User: The target is the Phage-Barnase-EndoU-ColicinE5/D-RelE like nuclease 2 domain-containing protein from Candidatus Desantisbacteria.

Target sequence: MENHLDIVYSINGIPIRLTRERWFHIIENHDDLAGYYEDVLSTIEEPDIIIPGYGGTLIAIKGMGTKHYLGVIYKEYPFKKDGFVLSAYFTSKIDRRKAIWPVKS

Starting minibinder: SRERRERLRELRRIAESLLEKYQRLLEEEEDPEGEAAQELRDLIEFTRGIIEDVAAAEDPDQPPEGSIEEIGLFLQ

All structures and binding effects here are computed, not measured.

Is binding lost with Y22->E?

Reply: Yes, predicted binding declines. Y22, on binder helix 1, hydrogen-bonds to target R22. Glutamate could in principle pair with arginine, but this variant has no reliable pose, so the cause is unclear.

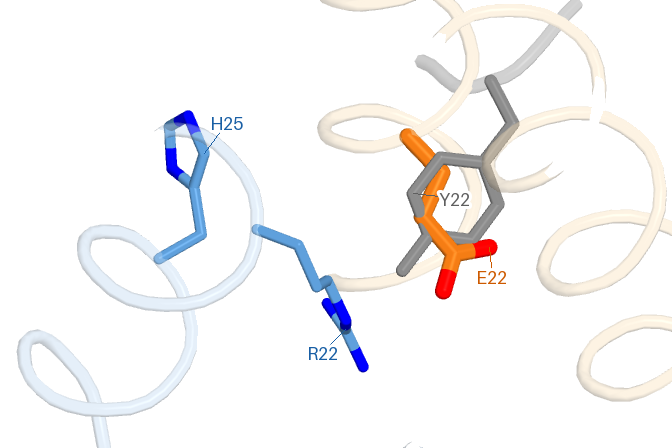
Y22->E, with the old side chain gray, the new one orange, and target R22 and H25 blue. These views use one predicted model apiece and draw its polar contacts as dashes; the text counts only contacts that most of the models share.

User: Does the L43->E variant gain or lose affinity compared with the baseline?

Reply: It loses predicted affinity. L43, on binder helix 2, rests against target R22 and F84. The variant cannot be placed confidently, but partly burying a charge there is plausibly costly.

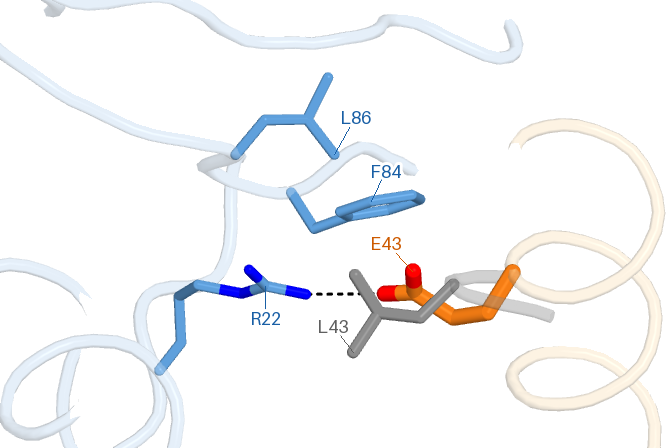
L43->E beside target R22, F84 and L86.

User: True or false: L43->Y would cost some binding.

Reply: False; modelled binding is about the same, so leucine stays. Tyrosine keeps the contacts with target R22 and F84, reaches L86 and hydrogen-bonds to the V85 backbone. Binder F74 trades target L86 for I73. The ring apparently fits without bringing a net benefit.

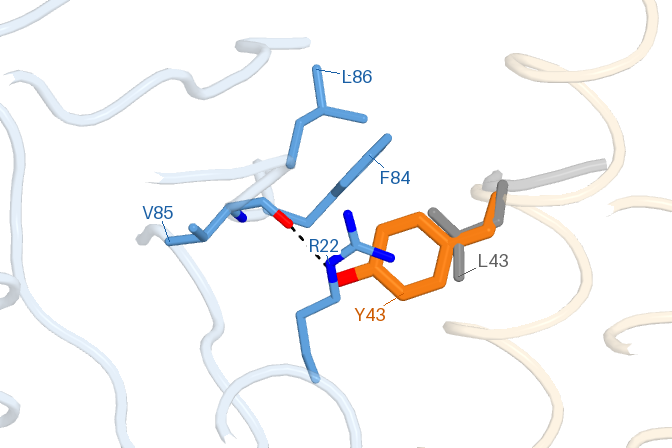
L43->Y with target R22, F84, V85 and L86.

User: Good or bad for binding: L73->S?

Reply: Bad, the prediction says. L73, on binder helix 3, lies against target Y89. Small, polar serine probably cannot replace that hydrophobic contact, though there is no dependable pose to confirm it.

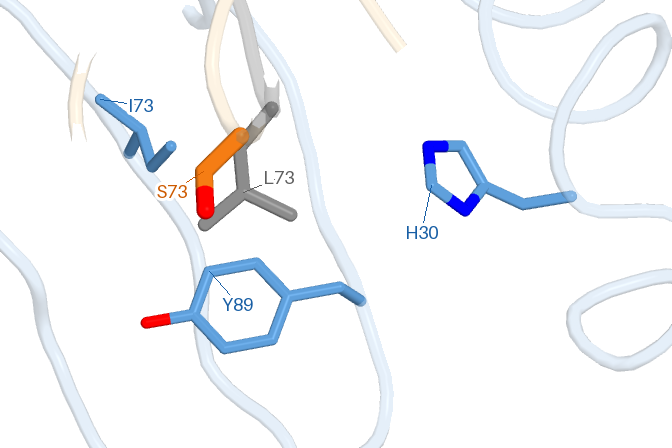
L73->S with target H30, I73 and Y89.

User: Is binding lost with L75->F?

Reply: Yes, computed binding falls. Binder L75, on helix 3, only grazes target H25, and the bulkier variant's placement is uncertain. The contacts don't explain this loss.

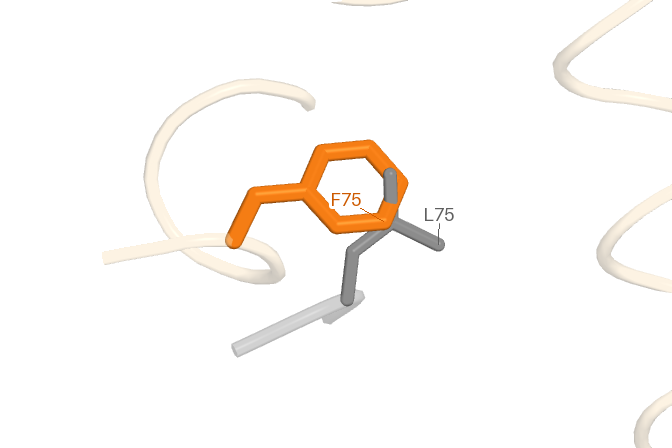
L75->F, with no target residue near enough to draw.

User: Explain whether E35->R gains or loses affinity.

Reply: It gains predicted affinity and becomes the baseline. On binder helix 2, E35 hardly reaches target R17, whereas arginine lies against it despite their shared positive charge. Binder F74 also picks up target T57, and binder Q76 adds a backbone hydrogen bond with target S87. These additions may outweigh the repulsion.

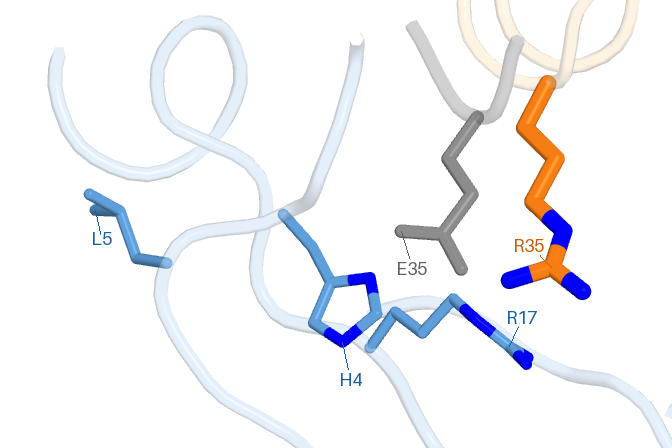
E35->R near target H4, L5 and R17.

User: True or false: E39->H/F46->K would weaken binding.

Reply: True, and the predicted loss is large. On binder helix 2, E39 hydrogen-bonds to target T19 and touches F84, while binder F46 contacts target K75 and L86. No trustworthy pose emerges. Replacing an interface ring with a charge is a likely cost, but the two mutations cannot be separated.

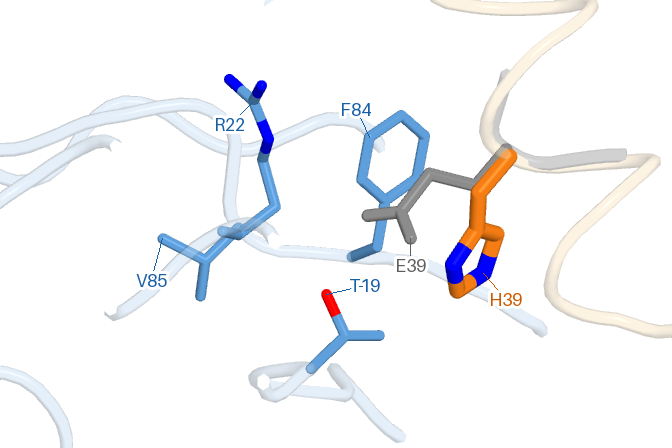
E39->H, laid onto the earlier design's pose, with target T19, R22, F84 and V85.

User: Is Y22->F good or bad for binding?

Reply: Bad, as modelled. The ring still meets target R22, but without a hydroxyl it loses the hydrogen bond. Among other shifts, binder D42 loses its bond to target Y77. Together with Y22->E, this suggests that both tyrosine's reach and its hydroxyl matter in this pose.

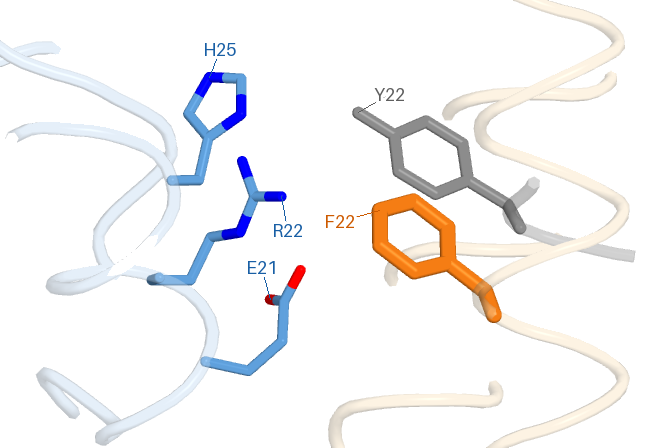
Y22->F with target E21, R22 and H25.

User: Is binding lost with L43->R?

Reply: Yes, predicted binding drops sharply. Like leucine, arginine contacts target R22, and like tyrosine it reaches F84 and the V85 backbone. However, it puts a positive charge beside R22, and binder D42 and I50 lose their links to target Y77 and Y54, respectively. Since glutamate also fares poorly, this position seems to prefer an uncharged side chain.

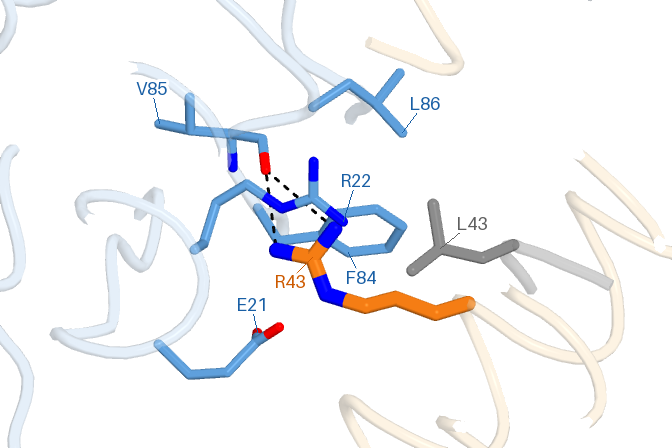
L43->R among target E21, R22, F84, V85 and L86.

User: Does D42->K/L73->V gain or lose affinity?

Reply: It loses computed affinity. At binder position 42, on helix 2, lysine exchanges a hydrogen bond to target Y77 for a salt bridge with D82, but sits near positively charged R17. Valine still touches target Y89, while binder E39 loses its bond to target T19 and its contact with F84. Either mutation could be responsible.

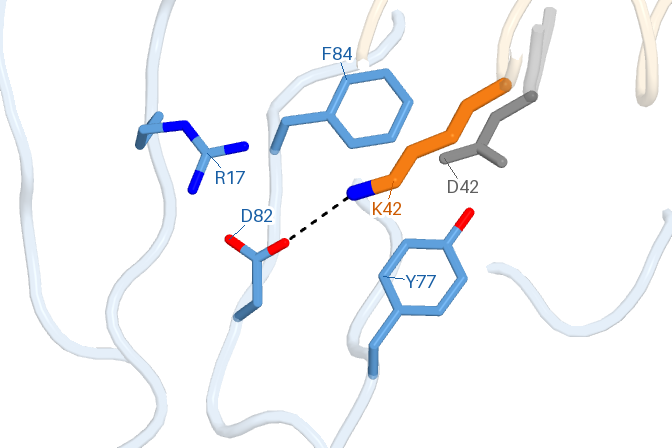
D42->K with target R17, Y77, D82 and F84.

User: True or false: D42->S would cost some binding.

Reply: False; predicted binding improves, and S42 joins R35 in the baseline. Serine keeps the hydrogen bond to target Y77 and the contact with F84. Binder F46 gains target T57, although binder E70 loses its salt bridge to target K98. A small neutral hydroxyl may be easier to bury beside these rings than a carboxylate.

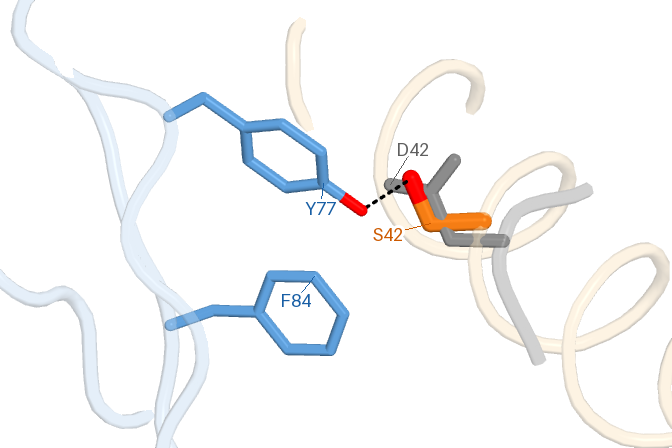
D42->S beside target Y77 and F84.

User: Good or bad for binding: E65->R/E70->D?

Reply: Good, by prediction, and both are carried forward. Binder loop position 65 has no stable target contact before or after. On helix 3, E70 only brushes target Y54 and K98, whereas the shorter aspartate settles against Y54. That contact or the binder's reduced negative charge could help, but neither mutation is tested alone.

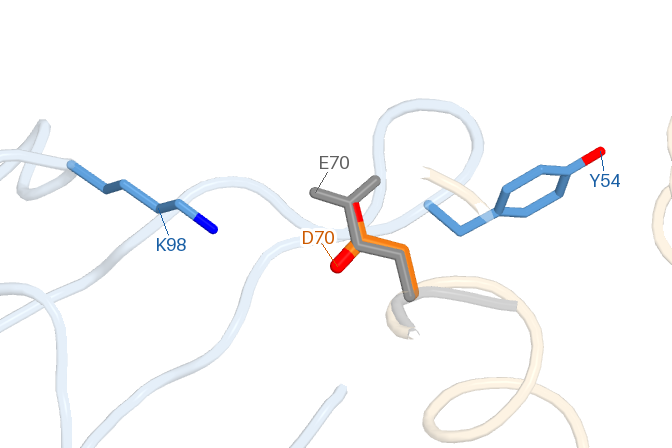
E70->D with target Y54 and K98.

User: Is binding lost with D53->N?

Reply: No, modelled binding is roughly preserved, and the baseline keeps D53. Both side chains hydrogen-bond from binder helix 2 to target Y54, so the charge appears dispensable. Elsewhere, packing is both gained and lost.

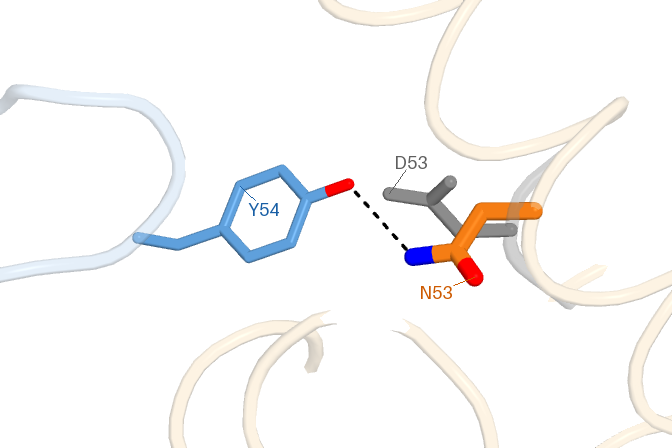
D53->N beside target Y54.

User: Explain whether L25->S gains or loses affinity.

Reply: It is expected to lose affinity. Binder L25, on helix 1, just skims target E21, and serine makes no lasting contact. That explains little; leucine may instead help stabilize the binder's helices.

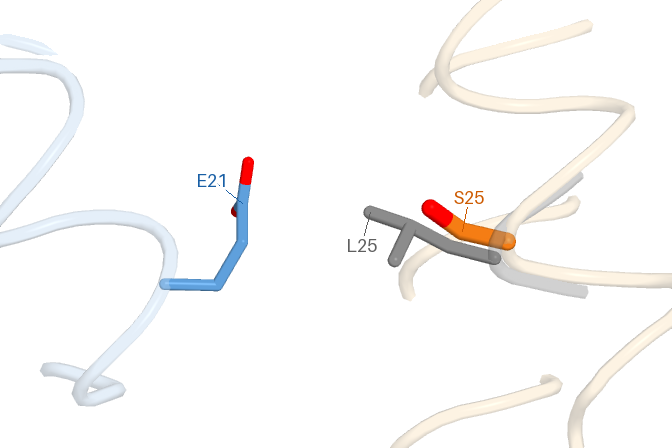
L25->S near target E21.

User: True or false: G66->F would weaken binding.

Reply: False; it gains predicted binding and becomes the baseline. Glycine in this binder loop has no steady partner, while phenylalanine nestles against target I51, G53, Y54 and I59. The pose shifts: binder Q38 engages target Y77 and K80, binder K21 loses its salt bridge to target E21, and binder Y22 and L43 lose their interactions with target R22. Covering the hydrophobic patch plausibly repays those losses.

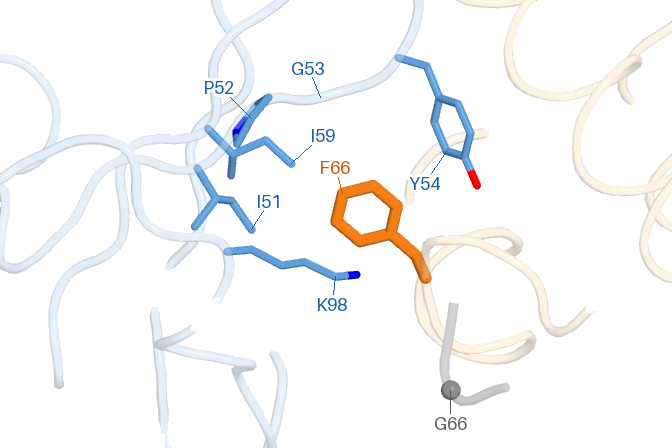
G66->F, with the old binder laid onto the new pose, near target I51, G53, Y54 and I59.

User: Good or bad for binding: E39->M/F66->I?

Reply: Bad, in the prediction. Binder E39 now forms a salt bridge with target R17, which methionine gives up while contacting R22 and F84. Isoleucine merely brushes target Y54, leaving the patch that phenylalanine covers, and binder R65 loses its bond to the target P52 backbone. Either mutation, or both, may account for the decline.

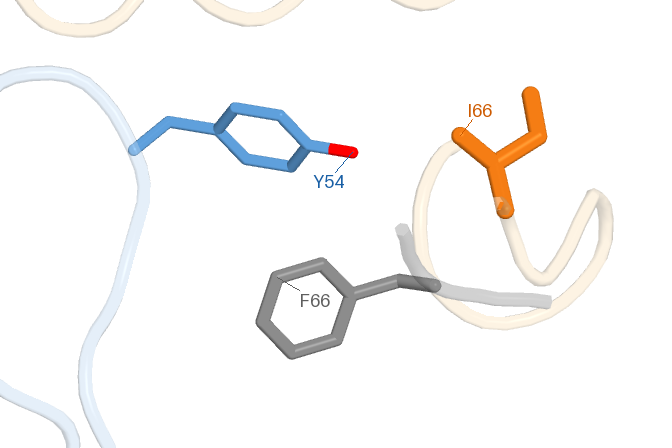
F66->I, with the old binder laid onto the new pose, beside target Y54.

User: Which design is best overall?

Reply: The one carrying E35->R/D42->S/E65->R/G66->F/E70->D. It is predicted to bind far better than the start, with a confidently modelled interface.

Final sequence: SRERRERLRELRRIAESLLEKYQRLLEEEEDPEGRAAQELRSLIEFTRGIIEDVAAAEDPDQPPRFSIEDIGLFLQ

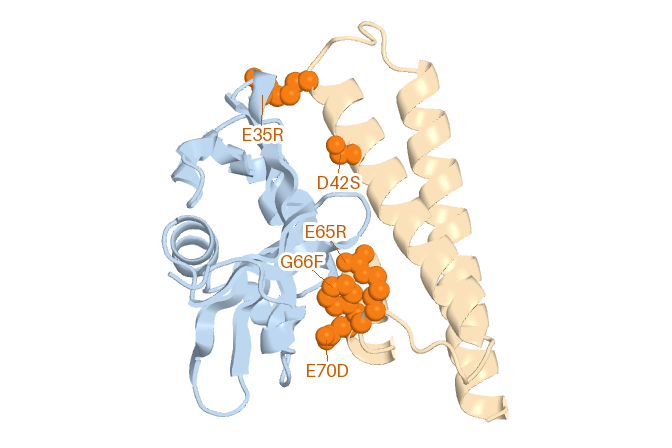
The whole final complex, target pale blue and binder pale orange, with side chains that differ from the start as orange spheres.

User: What does this target want from a binder?

Reply: The predictions favor hydrophobic coverage around target Y54, supplied by binder F46, I50, F66, I71 and F74. The aromatic ring at binder 66 extends that coverage to target I51 and I59, while binder L43 meets target L86 and binder L73 meets target H30 and Y89.

Around this core, they favor polar partners: a small neutral side chain at binder 42 for target Y77, and aspartate or asparagine at binder 53 for target Y54. In the final pose, binder R35 and E39 pair with target D82 and R17, respectively, and binder Q38, R65 and D70 add hydrogen bonds.

They disfavor either charge at binder 43, serine at 25 or 73, phenylalanine at 75, and glutamate or phenylalanine at 22, although those comparisons all precede the pose shift. They also favor keeping binder E39 and F46, on the weaker evidence of paired mutations.